Editing a nanobody against an Escherichia coli microcompartments protein

The target, an E. coli microcompartments protein: MNSLGVIETRGLVAAIQAVDAACKAAGVTCIGYRKVGSGLVTVCFDGEISAVYTAIERGIAVASATDHQANHW

The starting nanobody, numbered sequentially rather than by an antibody scheme: QVQLQESGGGLVQAGGSLKLSCTASGLTFSNLSMGWFRQIARKKREFVASIGVRIGTTNYLDSVKGRFIISRDDAKNTLYLQMNSLKPEDTAVYYCAARDFRGLSVSYDRYDYWGQGTQVTVSS

The predicted pose of the binder on its target:
């Protein structure tokens, strides 16, 4: 049985980077993203639960790194 | 209730090293995604480093990469930050932060639990 994982980011660039990192890190499928207002974007992944956990960990690491560096501009 | 307590701060000369510790209580430490933040006087709190819970993915602020090492010891419920080659611009209050990773829905920049901070002062 597959599990659904969700990452929320600030901005589309961070979301794209999260998707890329998540899918490279584990056997998950990106099933969509939505702009949810106030600059927030959600990205959804489908896969085995262990793969979803790994994908989320990698995705948030990459997305947060981009955001944290951007906050110093 | 989760409580985070930092220690290991102090005064050190530029080029020196300090190792910060953060002890967690109230939740299972092995479920926590954790990080370090710092607040330089008159500036907003900034990210320093993070470490994941499942595979231990680390992330660093570019200006500290190669100088700071984040690590965790789940048996001791403790998060560490080894700070090497310290510079005066690293002077700040350092905060430990955590979020529970058991949920499959995560906001990448939100932490739910915060310590009270430990002062690090780097003299020239």
């Amino acid at each position: 049985m597959n599990s659904l994982g969700v990452i929320e980011t600030r901005g589309l660039v961070a979301a794209i980077q999260a998707v890329d990192a998540a899918c490279k890190a584990a056997g998950v499928t990106c099933i969509g993203y939505r702009k949810v207002g106030s600059g927030l974007v959600t990205v959804c992944f489908d896969g085995e639960i262990s793969a979803v956990y790994t994908a989320i960990e990698r995705g948030i690491a990459v997305a947060s790194a981009t955001d944290h560096q951007a906050n110093h501009w | 209730q989760v409580q985070l307590q930092e220690s290991g701060g102090g005064l050190v000369q530029a080029g020196g090293s300090l190792k910060l510790s953060c002890t967690a209580s109230g939740l299972t430490f092995s479920n926590l995604s954790m990080g370090w933040f710092r607040q330089i006087a008159r500036k907003k709190r900034e990210f320093v480093a993070s470490i994941g819970v499942r595979i231990g993915t680390t992330n660093y602020l570019d200006s500290v990469k190669g100088r700071f090492i984040i690590s965790r010891d789940d048996a001791k419920n403790t998060l560490y930050l080894q700070m090497n080659s310290l510079k005066p611009e690293d002077t700040a209050v350092y905060y430990c932060a955590a979020r529970d990773f058991r949920g499959l829905s995560v906001s990448y920049d939100r932490y739910d639990y915060w310590g009270q901070g430990t002062q690090v002062t780097v003299s020239s």

All structures and outcomes here were computed, and none was measured in a lab.

Trial 1. T57Y changed a CDR2 threonine that hydrogen-bonded to the target's Glu57 and rested against that residue, Arg58 and Ala61. Predicted affinity decreased, and the starting design remained the reference. The variant could not be placed reliably, but a tyrosine was probably too bulky to sit so close to the target's helix.

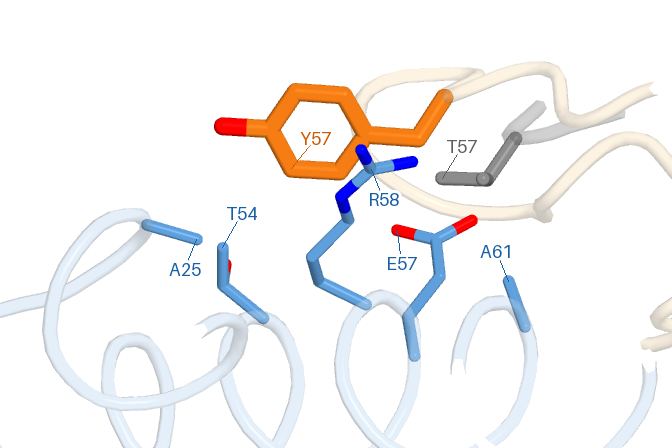
T57Y near target Glu57, Arg58 and Ala61, with the old side chain gray, the new one orange and target residues blue. Throughout, dashed lines are the polar contacts of just the one model drawn; the text goes by what most predictions agree on, which may be fewer bonds.

Trial 2. Y108F removed the hydroxyl from a CDR3 tyrosine that hydrogen-bonded to the target's Asp67 and Arg10 backbone and touched Thr9, Ile60, Ala63 and Ser64. The edit was predicted to be harmless, though no gain, and was not kept. Phenylalanine lost both bonds and some packing but retained the backbone pairing with target Glu8, suggesting that the hydroxyl was dispensable.

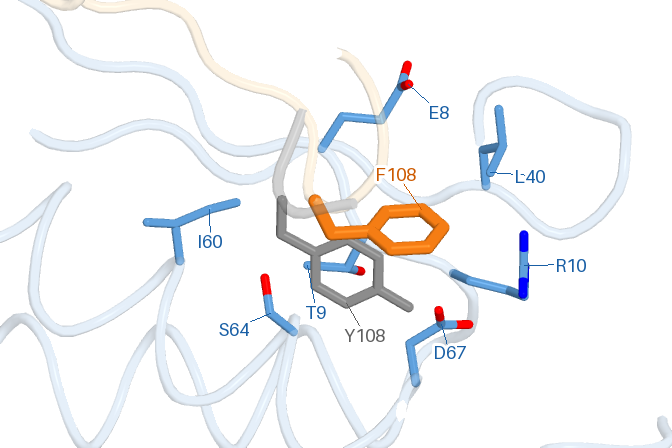
Y108F among target Glu8, Thr9, Arg10 and Asp67.

Trial 3. D109G took the side chain off a CDR3 aspartate that formed a salt bridge with target Arg10 while lying near the like-charged Asp67. The variant underperformed in silico and was dropped. No dependable pose emerged. Glycine may have loosened the loop while offering Arg10 nothing in place of the salt bridge.

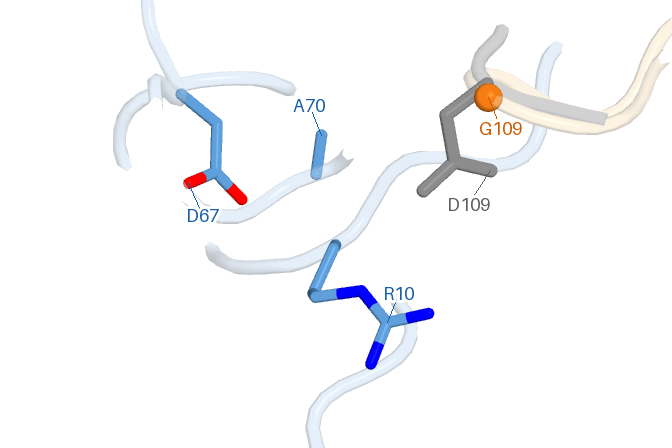
D109G beside target Arg10 and Asp67.

Trial 4. G52R put a long, positive side chain on a CDR2 glycine that only grazed target Glu57. Computed binding went down, so the reference stood. The binding mode was uncertain, but there may have been no room for arginine, however attractive the nearby negative charge.

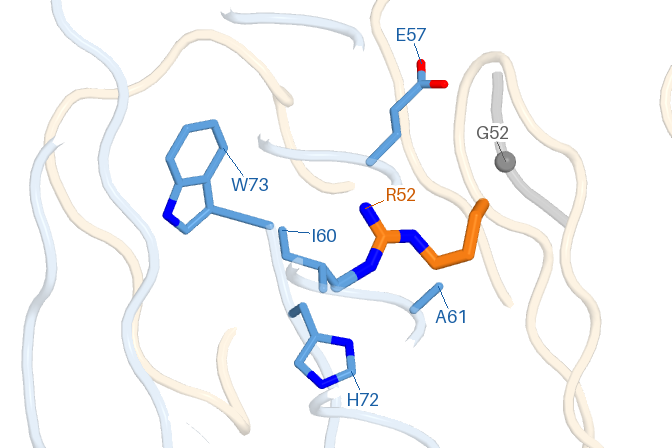
G52R near target Glu57, Ile60 and Ala61.

Trial 5. S105Y/Y108A changed two CDR3 residues: Ser105, which just brushed target Val6, and Tyr108, which lay between the target's Glu8–Arg10 stretch and its helix. The pair outperformed in silico and became the reference. Tyr105 covered target Val6, Glu8 and Thr42 and hydrogen-bonded to Glu8. Ala108 kept the backbone pairing with Glu8, touched Thr9, Ile60 and Ala63, and made a backbone hydrogen bond to Ser64. The added strand coverage plausibly helped, though this trial could not separate the two edits.

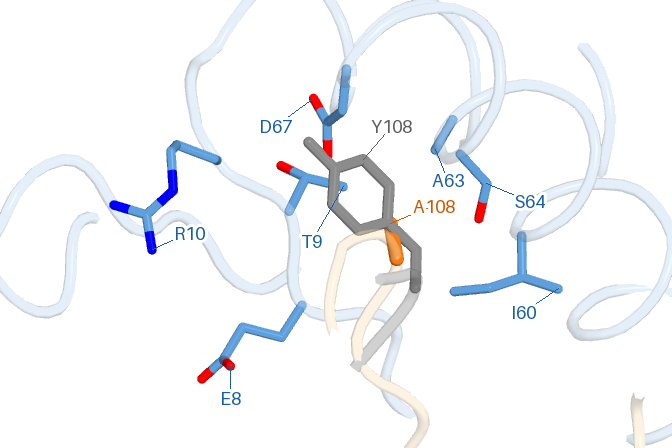
The Y108A edit with target Glu8, Thr9, Ile60, Ala63 and Ser64.

Trial 6. F101Y added a hydroxyl to a CDR3 ring that leaned on target Ile56 and Glu57. Predicted affinity increased, and the edit was carried forward. Tyr101 kept both contacts and also reached target Tyr53, while the binder's Arg110 gained a salt bridge to target Glu8. A more polar ring may have suited this partly charged helix face.

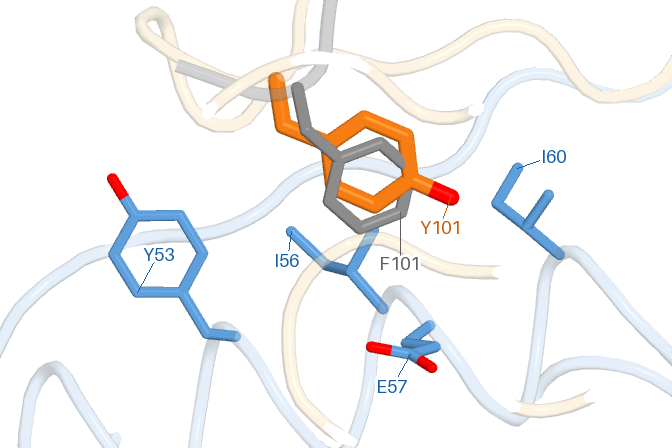
F101Y against target Tyr53, Ile56 and Glu57.

Trial 7. L104I altered a CDR3 leucine that paired backbones with target Val6 and nestled against Val52, Tyr53 and Ile56. Computed binding went down sharply, and leucine stayed. The variant had no trustworthy pose. Isoleucine is just as hydrophobic but branches closer to the backbone, so shape was the likely problem.

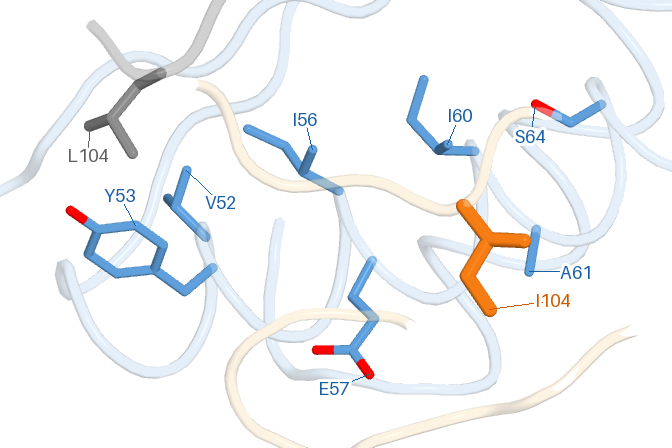
L104I overlaid on the reference pose, with target Val52, Tyr53 and Ile56.

Trial 8. N59P replaced a CDR2 asparagine that touched target Ala61 and hydrogen-bonded to its backbone. The edit was predicted to be very harmful and was discarded. The complex could not be modelled with confidence. Proline cannot donate that hydrogen bond and may also have distorted the nanobody's own strand.

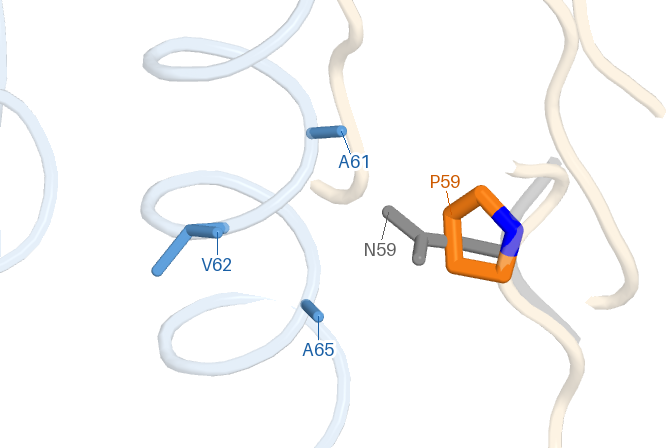
N59P overlaid on the reference pose, near target Ala61, Val62 and Ala65.

Trial 9. R102T shortened a CDR3 arginine that made only glancing contact with target Tyr53. Predicted affinity decreased steeply, leaving the reference unchanged. No reliable pose was found, and so faint a contact did not explain the loss. Threonine's branched side chain may have disfavored the loop's shape.

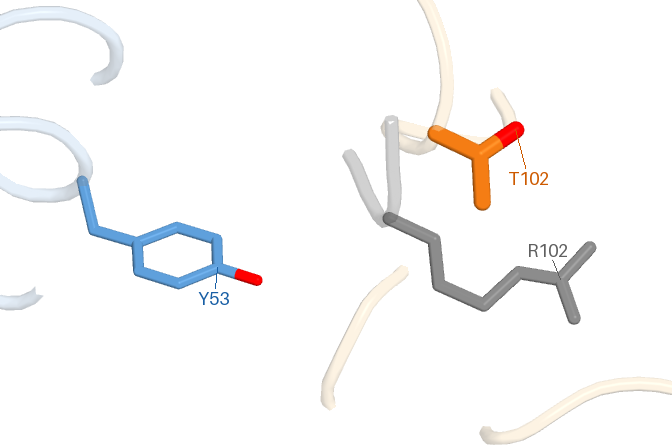
R102T overlaid on the reference pose, next to target Tyr53.

Trial 10. Y105N swapped out the binder tyrosine that covered target Val6, Glu8 and Thr42. It underperformed in silico and was set aside. Asparagine touched only Val6 and made no hydrogen bond to Glu8, probably because it was too short to span the patch.

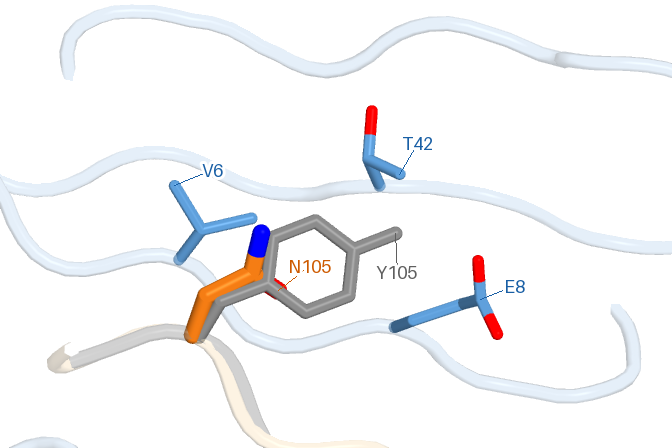
Y105N over target Val6, Glu8 and Thr42.

Trial 11. D109T put a neutral residue in place of the binder aspartate that formed the salt bridge with target Arg10. Computed binding went up substantially, making this the new reference. Thr109 packed against target Thr9 and Arg10. Taken with the glycine result, this suggested that the site needed a side chain to pack with, but no negative charge.

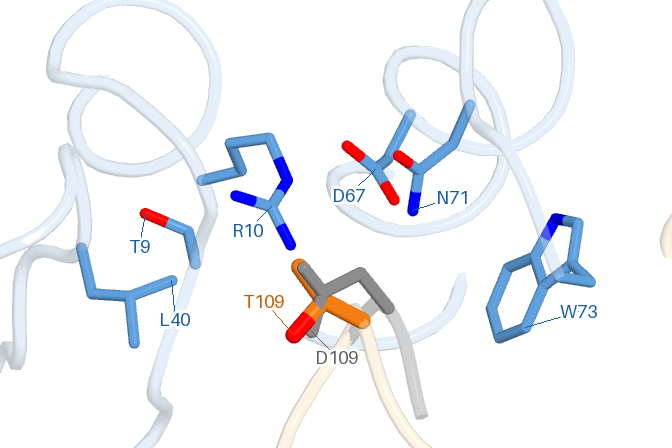
D109T near target Thr9, Arg10 and Asp67.

Trial 12. L104F enlarged the binder leucine seated against target Val52, Tyr53 and Ile56. The edit was predicted to be harmful and was not adopted. Phenylalanine kept those contacts and the backbone pairing with Val6, and even reached Ile49. The contacts alone did not account for the decline, though a rigid ring may have fitted less comfortably.

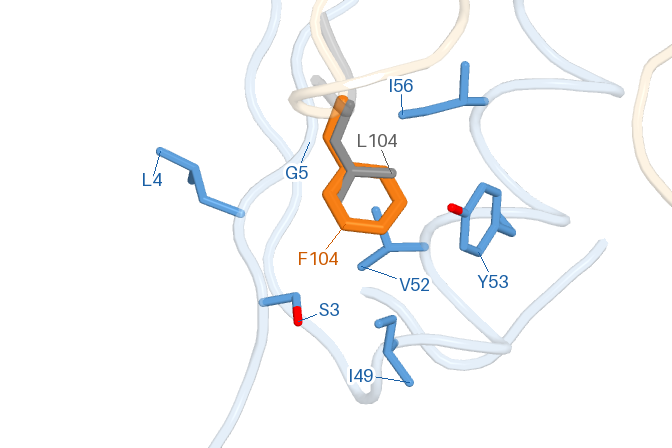
L104F among target Ile49, Val52, Tyr53 and Ile56.

Trial 13. R110I exchanged the CDR3 arginine that formed a salt bridge with target Glu8 for a hydrophobic residue. Predicted affinity decreased greatly, so arginine was retained. Isoleucine found no lasting contact, and the binder also lost Arg99's hydrogen bond to target Ser64 and Thr109's packing on target Arg10. The charge pair probably helped hold this end of the loop in place.

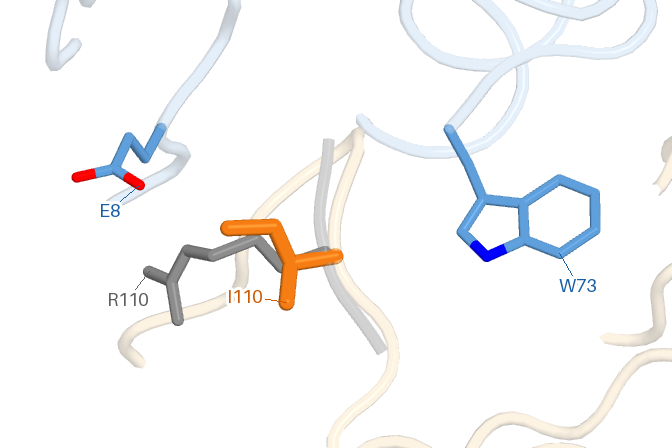
R110I with target Glu8 and Trp73.

Trial 14. R102S put a small polar residue in place of the binder arginine that skimmed target Tyr53. The variant outperformed in silico and took over as the reference. Serine hardly touched Tyr53 either, but the binder's Val53 now packed against target Glu57, and its Leu104 against target Leu4. A small, unbranched residue may have let the loop settle in a way threonine did not, although threonine was tried before D109T was in place.

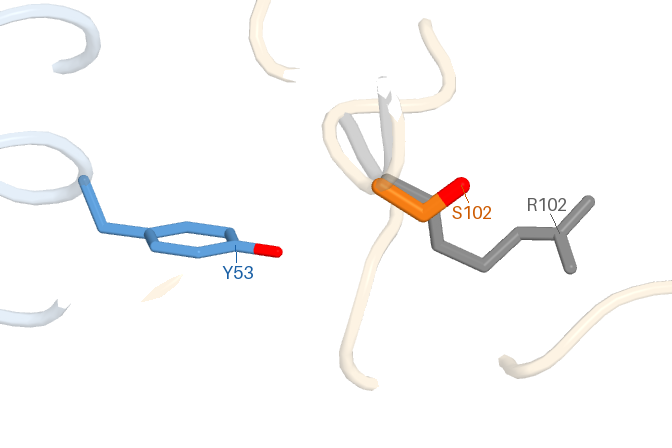
R102S next to target Tyr53.

Trial 15. L104I was tried on this newer reference, where the binder's leucine touched target Leu4, Val52, Tyr53 and Ile56. Computed binding again went far down, and the edit was rejected. Isoleucine held the backbone pairing with Val6 and touched Leu4, Gly5 and Tyr53, but lost Val52 and Ile56. The binder's Tyr101 also came off target Tyr53 and Ile56. Leucine's shape seemed to let both residues seat against the helix.

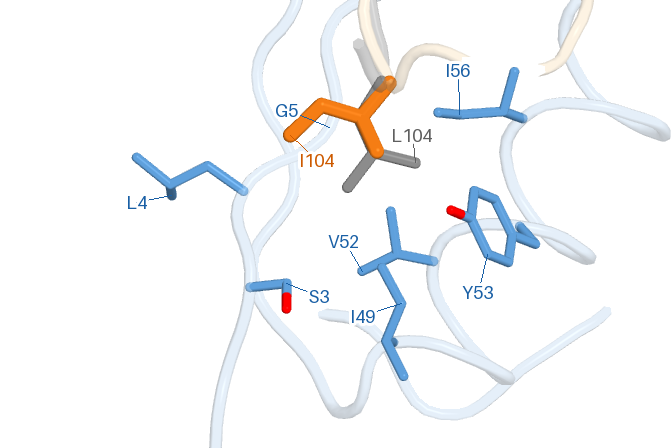
L104I among target Leu4, Gly5, Val52, Tyr53 and Ile56.

Trial 16. Y105S/Y111L replaced two CDR3 tyrosines, the first lying across target Val6, Glu8 and Thr42 and the second against target Trp73. The pair underperformed badly in silico and was not kept. Ser105 barely reached Val6, while Leu111 still touched Trp73. Framework contacts shifted too, with the binder's Phe47 moving from target His68 to Trp73. Uncovering the strand probably contributed, but neither edit's share was isolated.

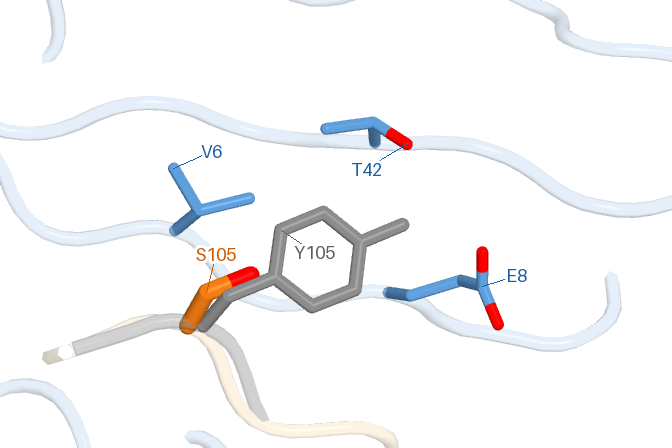
The Y105S edit over target Val6, Glu8 and Thr42.

Trial 17. Y105T changed only the binder tyrosine spanning target Val6, Glu8 and Thr42. Predicted affinity decreased, and the reference held. Threonine touched just Val6, and the binder's Ser107 also lost its hydrogen bond to target Glu8. As with asparagine, a small polar side chain apparently could not match the ring's reach.

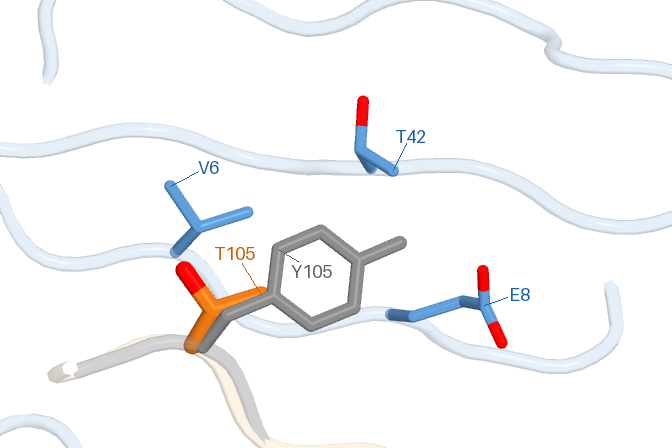
Y105T over target Val6, Glu8 and Thr42.

Trial 18. V106W enlarged a CDR3 valine that paired backbones with target Val6 and Glu8 and sat against Ile56 and Ile60. The edit was predicted to be strongly harmful, so valine remained. Tryptophan kept those contacts and added target Tyr53, but the binder's Tyr101 lost its contact there, and its Arg99 no longer bonded to target Ser64. The large ring probably crowded its neighbors.

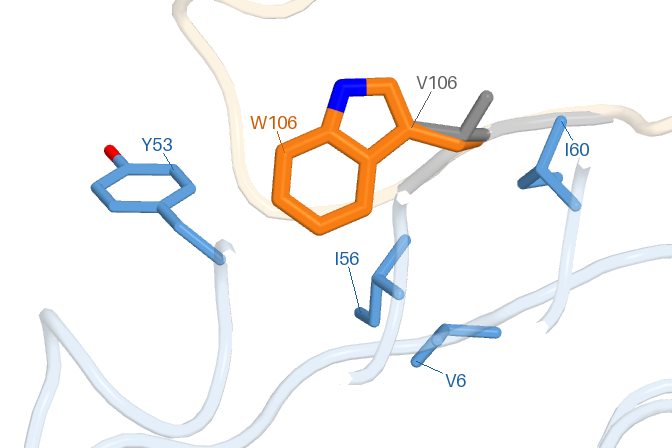
V106W among target Val6, Tyr53, Ile56 and Ile60.

The best design was the reference from trial 14, carrying F101Y/R102S/S105Y/Y108A/D109T. Its interface was modelled with confidence, and its predicted affinity was far above that of the starting design.

Its sequence: QVQLQESGGGLVQAGGSLKLSCTASGLTFSNLSMGWFRQIARKKREFVASIGVRIGTTNYLDSVKGRFIISRDDAKNTLYLQMNSLKPEDTAVYYCAARDYSGLYVSATRYDYWGQGTQVTVSS

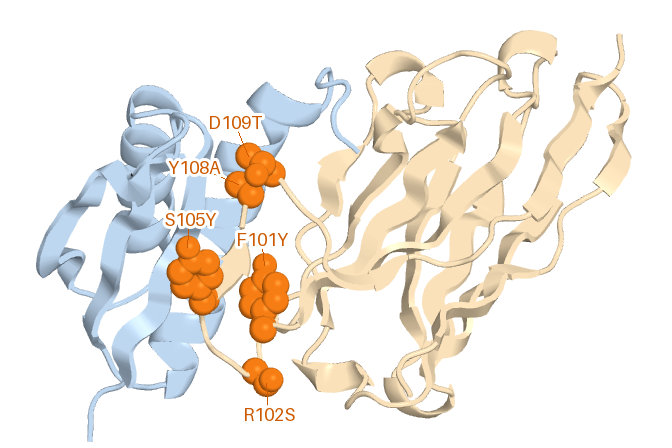
The whole final complex, with the target pale blue, the binder pale orange and the side chains that differ from the start as orange spheres.

The predictions favored a binder whose CDR3 ran alongside the target's strand, pairing backbones with Val6 and Glu8 through binder positions 104, 106 and 108. Toward the target's helix, they favored closely fitting hydrophobic side chains: Leu104 against target Val52, Tyr53 and Ile56, and Val106 against target Ile56 and Ile60. The binder's Tyr101 lay on the same helix, while its position 108 did not need a ring.

Along the strand, the preferred binder residues were tyrosine at 105 to cover target Val6, Glu8 and Thr42, arginine at 110 to pair with Glu8, and neutral threonine at 109 against Arg10. Serine did best at binder position 102, probably through loop shape. In CDR2, the models favored keeping Gly52, Thr57 and Asn59, with the loop hydrogen-bonding to target Glu57 and Ala61. Framework residues and the binder's Tyr111 completed the interface around target His68 and Trp73.

The predictions argued against bulk at binder positions 52, 57, 104 and 106, isoleucine at 104 or 110, small residues at 105, proline at 59, threonine at 102 and glycine at 109. At 104 and 106, a side chain that touched more of the target still lowered computed binding, which suggested that fit mattered more than size.